# Editing an antibody Fv against an immunity protein 35 domain

The target is an immunity protein 35 domain-containing protein from Cytophagales.

Target sequence: MLTQEQAQVIALTFITNLAQQANRQYVILEDKIIEKPYAWVFPFNTREYAETGNIRAMVLGTGPIVVNRQTGAALMAPPMPIQQYLAQYEAALSPNPNLSEE

Starting Fv, numbered sequentially along each chain: VH: QVQLVQSGAEVKKPGASVKVSCKASGYTFARHDTNWVRQAPGQGLEWMGWITPGLRRINYAQKVQGRVTMTADTSTSTAYMDLRSLRSDDTAVYYCARLPQKPGKKKKYSIDVWGQGTTVTVSS VL: DIVMTQTPLSLSVTPGQPASISCKSSQSLLNRLDDTYLYWYLQKPGQPPQLLIYEVSNRFSGVPDRFSGSGSGTDFTLKISRVEAEDVGIYYCMQLDSDSPTFGQGTKVEIK

Co-folded model of the target and the binder:
Amino acid sequence: MLTQEQAQVIALTFITNLAQQANRQYVILEDKIIEKPYAWVFPFNTREYAETGNIRAMVLGTGPIVVNRQTGAALMAPPMPIQQYLAQYEAALSPNPNLSEE
Amino acid sequence: QVQLVQSGAEVKKPGASVKVSCKASGYTFARHDTNWVRQAPGQGLEWMGWITPGLRRINYAQKVQGRVTMTADTSTSTAYMDLRSLRSDDTAVYYCARLPQKPGKKKKYSIDVWGQGTTVTVSS
Amino acid sequence: DIVMTQTPLSLSVTPGQPASISCKSSQSLLNRLDDTYLYWYLQKPGQPPQLLIYEVSNRFSGVPDRFSGSGSGTDFTLKISRVEAEDVGIYYCMQLDSDSPTFGQGTKVEIK
């Protein structure tokens, strides 16, 4: 199971690649990190927004980075309410609730 | 410490222009938006636009688009609002403001500061 | 543009009594990183507006605890638990959720 520190390194790598593609500077919003039994969730936005709170510096339409605690697999959540998405994410981790494969 | 100081009152005729200045102190002017808000006599608050100098971004209210130009001089920490083709219904108090924003990592505070207002009277 | 609609537009209150002001947005104010950018201002006679409540329910520095804000989505409320003489003025809600901030029409509060 990944610690926050281990998962955060993965999320930082993910957003660094996004930042290079977008020619921007992204940072993790550390006060908004979410812990779940199955995942770490790392919201992010521009360094300028994080430092100043100026909403004109925000990138809109991006979701947080979700890192699987067991595998370290990372993805960017779709632009929807995060708790709603996490319910879907968790359900997808339980592929076999009984005899569905028999 | 944080303040916005505006230029003085103006009396103009219809068809003229007015340029209102707004000098900021006590914060990093270029990194924050400066909003312009006006209030006609006995009326509510009407947002006119904002400028964020460091982002080189500007947004104007639709009602005044085409008649307003907002600029900023970061060397003097001064924002300007130039309103052209004045009409009698442009008579108002014009405010500059830094509207509330969440601070970055330290977060739990909001900054809200308004200039003292500049009365612009448009009459024949 | 998001239209902000306040009710009532005028309120006459006996000192010490509660007051409540409604603000409705024409669309949901959701999902700027879980923040709702809804604000309440008081404009006292002859003064610029001053911030009372930021982000729905947080009292700004120096604002008495008789002021409270609540709401979500499209429906927001400012409450004054006991109106005092110094609370007279015009109250505005404002949204910063879009790139074009908008104010409600204002609610004038008077002491009767």

All structures and binding outcomes here are computed predictions, with no affinity measurements behind them.

## VL N31H/R32Y/L33F

These edits sit in CDR-L1. VL Asn31 grazes target Pro81, VL Arg32 lies near the like-charged target Arg56, and VL Leu33 packs against target Tyr49 and Met58.

The mutant's complex is predicted to be looser than that of the starting design, which remains the baseline. It has no reliable pose, so its contacts are unknown. Three adjacent rings may crowd the loop, but no single edit can be blamed.

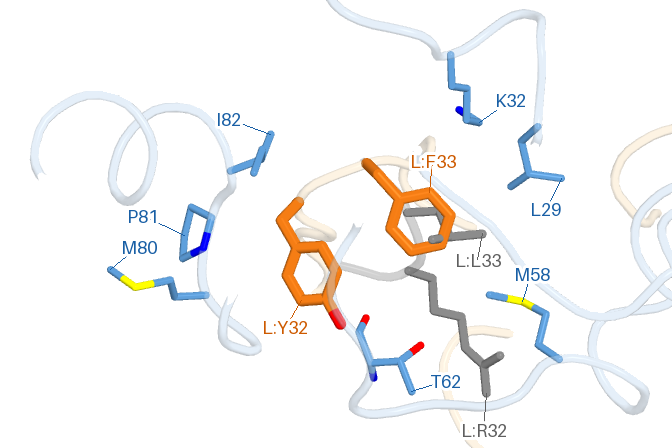
VL R32Y/L33F overlaid on the baseline pose near target Leu29, Lys32, Met58 and Pro81, with old side chains gray, new ones orange and target residues blue. Dashes in these pictures mark polar contacts in a single prediction; the text goes by what most predictions agree on, which may be fewer bonds.

## VH R31H and VL Y37F

VH Arg31, in CDR-H1, forms salt bridges with target Glu48 and Glu51, rests on Thr52 and hydrogen-bonds through its backbone to Asn54. VL Tyr37, in CDR-L1, hydrogen-bonds to target Tyr49 and lies against Ile55.

With these edits, binding is expected to weaken, so the baseline stays. The model cannot place this mutant confidently. A short, mostly neutral histidine probably serves the target's glutamates poorly, though the missing tyrosine hydroxyl could also matter.

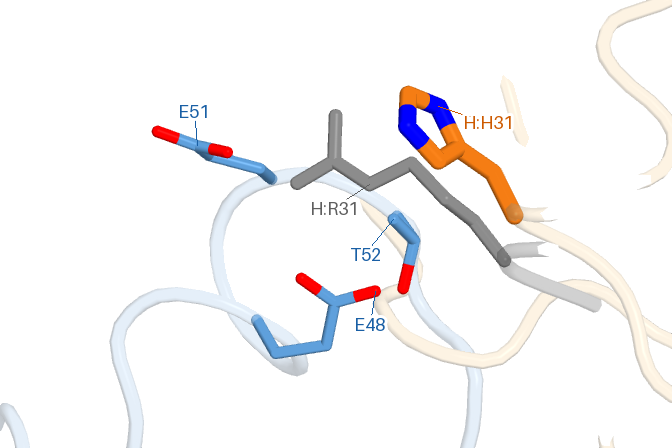
VH R31H overlaid on the baseline pose beside target Glu48, Glu51 and Thr52.

## VH T52V/K105R

VH Thr52, in CDR-H2, only brushes target Asn54 and Arg56. VH Lys105, in CDR-H3, shares a backbone hydrogen bond with target Ala50.

This mutant is predicted to be a far better binder and becomes the baseline. VH Val52 packs against target Arg56, while VH Arg105 rests on target Ala50 and extends its backbone bonding to Glu51. Closer packing on either side could explain the gain. It comes despite losing the VH Asp33 salt bridge to target Arg56 and the VL Tyr37 hydrogen bond.

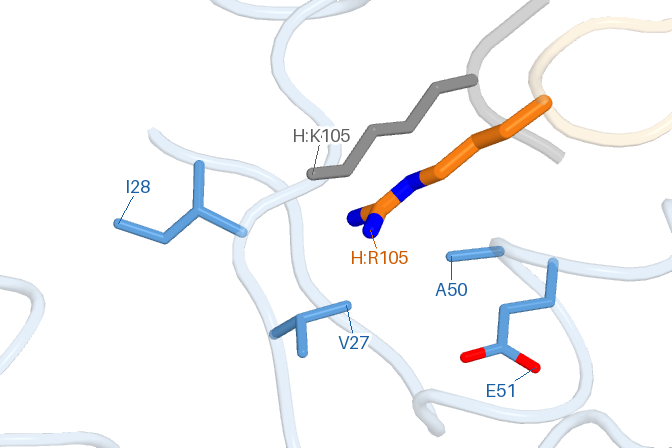
VH K105R with target Val27, Ile28, Ala50 and Glu51.

## VH R31K and VL L33I/Y37I

VH Arg31 still pairs with target Glu48 and Glu51. VL Leu33 now lies against target Leu29 and Lys32, with a backbone hydrogen bond to the latter, and VL Tyr37 touches target Ile55.

The modelled complex is much looser, and the edits are dropped. No dependable pose emerges. Lysine keeps the charge but lacks arginine's broad hydrogen-bonding head, and isoleucine branches near the backbone, so shape may be the problem at any of these sites.

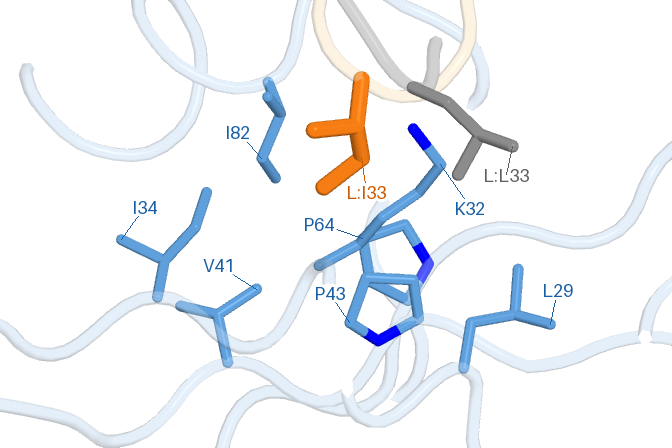
VL L33I among target Leu29, Lys32, Ile34, Val41 and Pro43.

## VH Q101T/G104T/R105K

In CDR-H3, VH Gln101 packs and hydrogen-bonds with target Asn54 and Ile55. VH Gly104 bonds backbone to backbone with target Thr52, as VH Arg105 does with target Ala50 and Glu51. The last edit restores the original lysine.

Binding is predicted to improve, making this the baseline. VH Thr101 sits on target Gly53, VH Thr104 has only glancing contacts, and VH Lys105 has no stable partner. The unedited VH Lys102, however, gains packing on target Tyr49 and Gly53 and a backbone bond to Gly53. The loop seems to settle into a better position, an effect no single edit can claim.

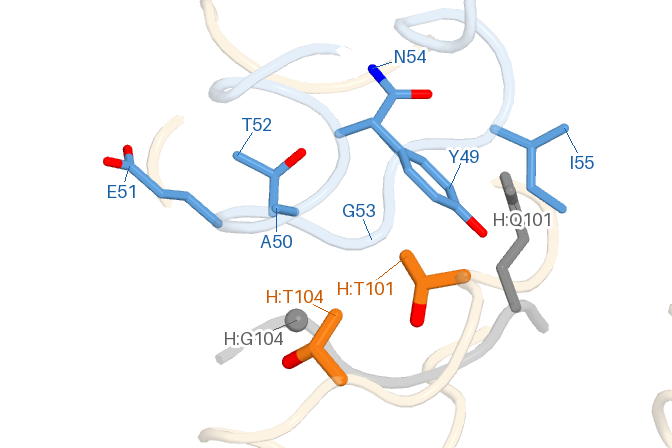
VH Q101T/G104T along the target stretch from Tyr49 to Ile55.

## VL L30Y/Y37F/L96F

VL Leu30, in CDR-L1, touches target Pro81. VL Tyr37 again hydrogen-bonds to target Tyr49 and covers Ile55 and Met58. VL Leu96, in CDR-L3, contacts target Ile55 and bonds through its backbone to Arg56.

The mutant is expected to bind about as well as the baseline, which is kept. VL Tyr30 adds packing and a hydrogen bond at target Met80, and VL Phe96 adds packing on target Arg56. VL Phe37 loses the hydrogen bond but keeps the packing. Gains and losses may cancel, or the hydroxyl may simply matter little.

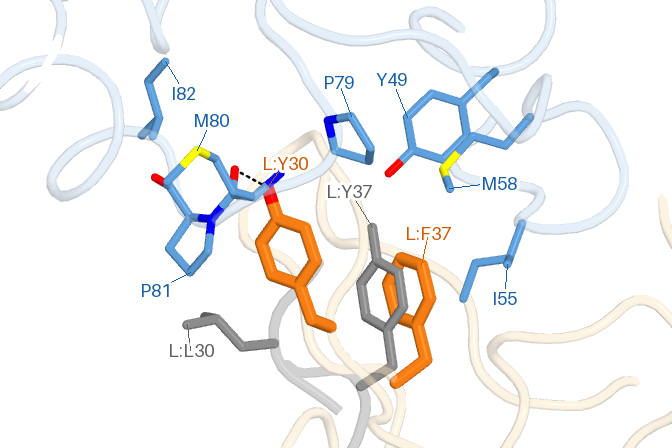
VL L30Y/Y37F with target Tyr49, Ile55, Met58, Met80 and Pro81.

## VL D99Q

VL Asp99, in CDR-L3, forms a salt bridge with target Arg56.

The complex is predicted to be about as tight as before, so the baseline stands. VL Gln99 merely skims target Arg56 and Leu60. Since this edit is alone, the salt bridge appears to contribute little, perhaps because water competes for both charges.

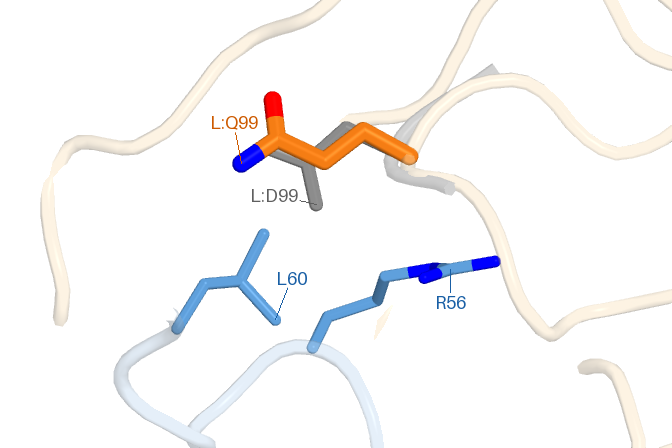
VL D99Q beside target Arg56 and Leu60.

## VH V52I/R57Y/T101V

In CDR-H2, VH Val52 leans on target Arg56 and VH Arg57 hydrogen-bonds to that residue's backbone. VH Thr101 sits on target Gly53.

With these edits, computed binding weakens sharply, and none is kept. The pose is too uncertain to read. Extra bulk near target Arg56 or the loss of either polar side chain could be responsible.

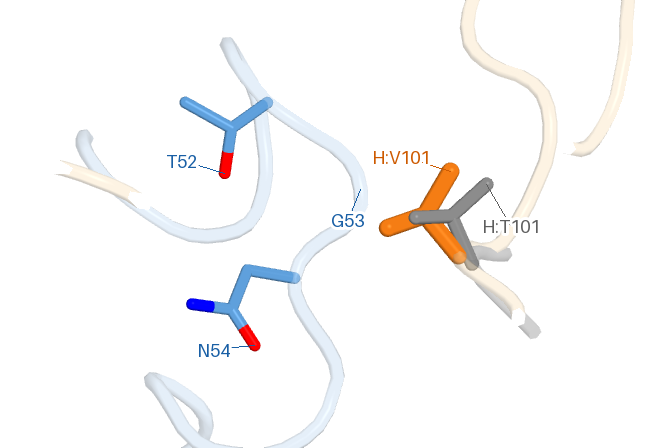
VH T101V next to target Thr52, Gly53 and Asn54.

## VL R32Y/D34Y/L96D

VL Arg32 now lies on target Thr62, Gly63 and Pro79, hydrogen-bonding to the backbones of Thr62 and Ile82. VL Asp34 bonds to the target Ile82 backbone and touches Gln83. VL Leu96 contacts target Ile55 and the Arg56 side of the site.

The mutant is predicted to match the baseline and is not adopted. VL Tyr32 and VL Tyr34 pack on target Gly63 and Ile82, respectively, without the old hydrogen bonds. Target Arg56 gains salt bridges with VL Asp96 and VH Asp33 but loses the one with VL Asp99. This looks like an even exchange of contacts.

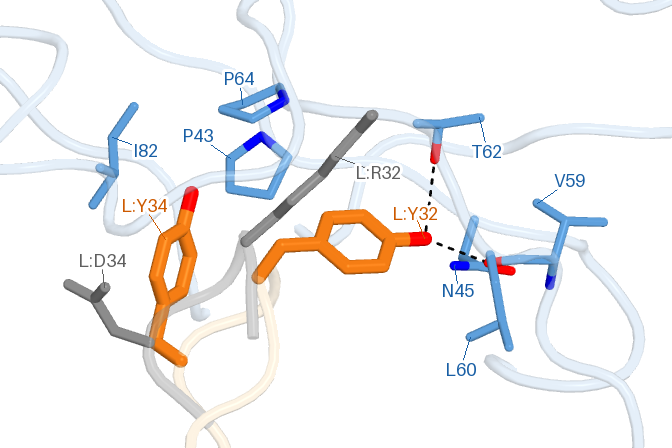
VL R32Y/D34Y near target Val59, Leu60, Thr62, Pro64 and Ile82.

## VH R31H/D33H/K102Q

VH Arg31 pairs with target Glu48 and Glu51, and VH Asp33 rests against target Arg56. VH Lys102 contacts target Tyr49 and Gly53, close to the like-charged target Lys32.

The complex is expected to be much looser, leaving the baseline in place. No trustworthy pose is found. Every mutant lacking VH Arg31 has behaved this way, which suggests its salt bridges anchor the Fv, although it is never edited alone.

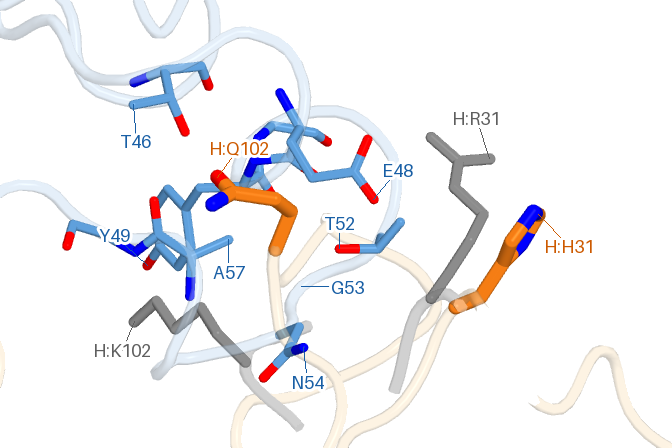
VH R31H/K102Q overlaid on the baseline pose near target Glu48, Tyr49, Thr52 and Gly53.

## VL N31S/D34Y/Y37R

VL Asn31 grazes target Pro81, VL Asp34 engages target Ile82 and Gln83, and VL Tyr37 contacts target Tyr49, Ile55 and Met58.

Predicted binding weakens, so the baseline is unchanged. Neither VL Ser31 nor VL Tyr34 holds a steady contact. VL Arg37 keeps the hydrogen bond to target Tyr49 and the packing on Ile55 but leaves Met58, and VL Leu96 loses its backbone bond to target Arg56. VL D34Y was tolerated in an earlier combination, so a charge on this hydrophobic patch is a plausible suspect.

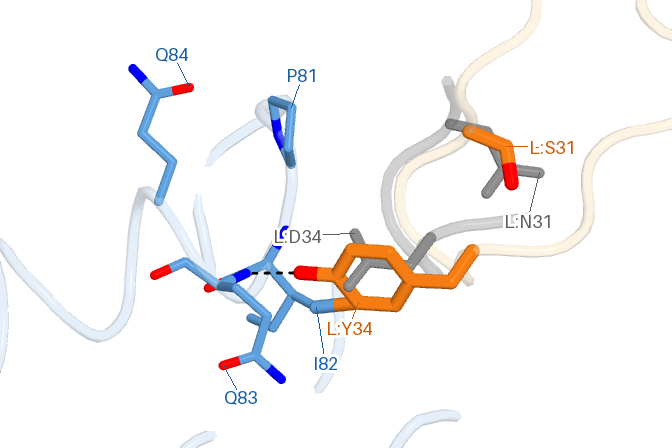
VL N31S/D34Y beside target Pro81, Ile82, Gln83 and Gln84.

## VL R32I

VL Arg32 lies across target Thr62, Gly63 and Pro79, with hydrogen bonds to the target backbone.

This mutant is modelled as a better binder and becomes the baseline. VL Ile32 gives up those bonds and nestles against target Leu60, Thr62, Pro79 and Met80. Nearby, VL Leu33 gains packing on target Leu29 and Met58, and VL Asp34 bonds to the target Gln83 backbone. The edit earns the credit alone. These largely nonpolar loops probably suit a compact aliphatic side chain better than a charge or a tyrosine ring.

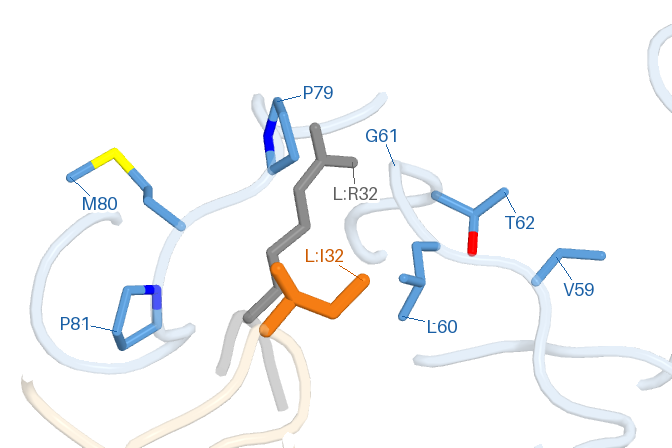
VL R32I among target Leu60, Thr62, Pro79 and Met80.

## VL Y37K

VL Tyr37 hydrogen-bonds to target Tyr49 and packs on Ile55.

The complex is predicted to be looser, and the tyrosine stays. VL Lys37 retains only the contact with target Ile55. The rest of CDR-L1 gains some contacts but loses packing on target Leu29, Met80 and Pro81. Phenylalanine was tolerated in one mutant without the hydrogen bond, so losing the ring or adding a charge is the likelier cost.

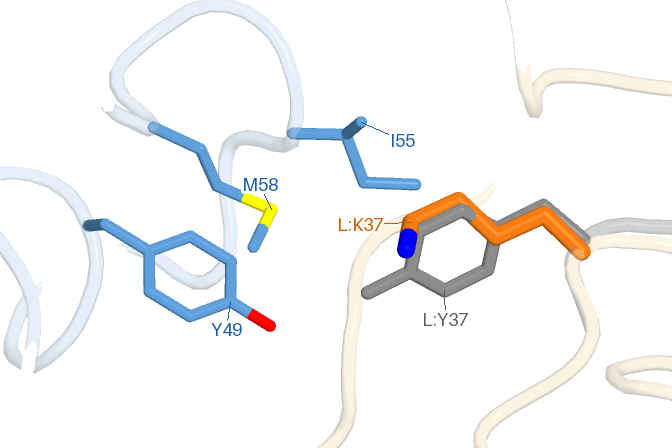
VL Y37K with target Tyr49, Ile55 and Met58.

## VH G54S/K102H/K106Y

VH Gly54, in CDR-H2, and VH Lys106, in CDR-H3, have no lasting target contacts. VH Lys102 lies on target Tyr49 and Gly53, with its charge near target Lys32.

Binding is expected to improve, and the mutant becomes the baseline. VH His102 keeps the packing on target Tyr49 and the backbone bond to Gly53, without the like-charge pairing. VH Tyr106 packs on target Glu51, and VH Ser54 brushes target Glu48. Reduced repulsion and added packing may both help, but their shares cannot be separated.

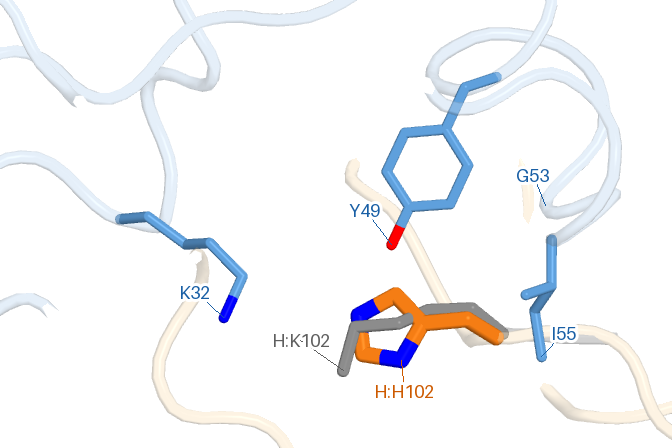
VH K102H with target Lys32, Tyr49, Gly53 and Ile55.

## VH A30S and VL Y37K/F60A

VH Ala30, in CDR-H1, and VL Phe60, in CDR-L2, make no persistent target contact. VL Tyr37 engages target Tyr49, Ile55 and Met58.

The mutant is predicted to be a far worse binder, so the baseline stays. VH Ser30 and VL Ala60 also remain off the target, and VL Lys37 touches only target Ile55. VL Ile32 leaves target Leu60, while VL Leu33 loses target Leu29 and its backbone bond to target Lys32. The direction matches VL Y37K alone, but the contacts do not clearly explain the larger drop.

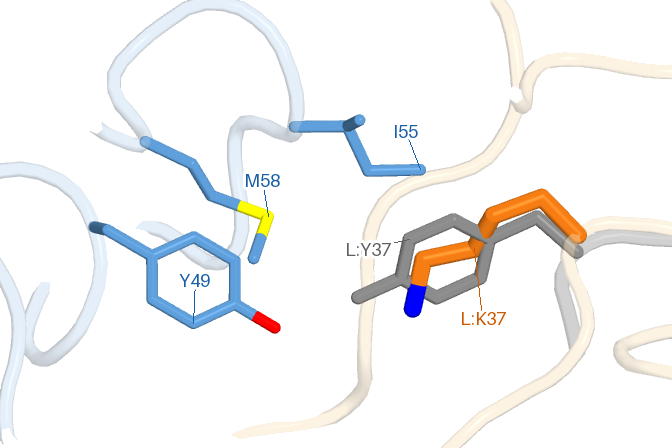
VL Y37K beside target Tyr49, Ile55 and Met58.

## What this target wants from a binder

The best design carries VH T52V/G54S/Q101T/K102H/G104T/K106Y and VL R32I. It has a confidently modelled interface and is predicted to bind far better than the starting Fv.

Its sequence: VH: QVQLVQSGAEVKKPGASVKVSCKASGYTFARHDTNWVRQAPGQGLEWMGWIVPSLRRINYAQKVQGRVTMTADTSTSTAYMDLRSLRSDDTAVYYCARLPTHPTKYKKYSIDVWGQGTTVTVSS VL: DIVMTQTPLSLSVTPGQPASISCKSSQSLLNILDDTYLYWYLQKPGQPPQLLIYEVSNRFSGVPDRFSGSGSGTDFTLKISRVEAEDVGIYYCMQLDSDSPTFGQGTKVEIK

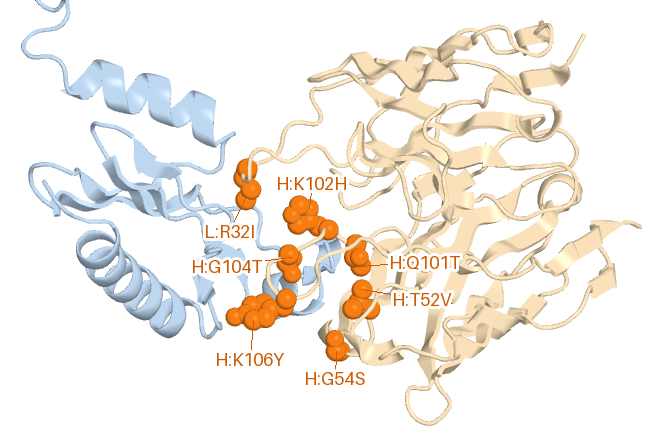
The whole final complex, with the target pale blue, the binder pale orange and side chains that differ from the start as orange spheres.

The predictions favor a compact hydrophobic side chain at VL 32, against target Leu60, Pro79 and Met80, and an aromatic ring at VL 37, against target Tyr49, Ile55 and Met58. Single edits support both preferences.

On evidence from combined edits, they also favor arginine at VH 31 for target Glu48 and Glu51, and leucine at VL 33 between target Leu29, Lys32, Tyr49 and Met58. Target Arg56 is met by valine at VH 52, tryptophan at VH 50 and backbone hydrogen bonds, while its salt bridge with VL Asp99 appears dispensable. In CDR-H3, the favored arrangement has threonines at VH 101 and 104, histidine at VH 102 and tyrosine at VH 106, following target Tyr49 through Gly53.

The predictions argue against a positive charge at VL 32 or VL 37 and, less firmly, against replacing VH Arg31 or VL Leu33, even with similar residues.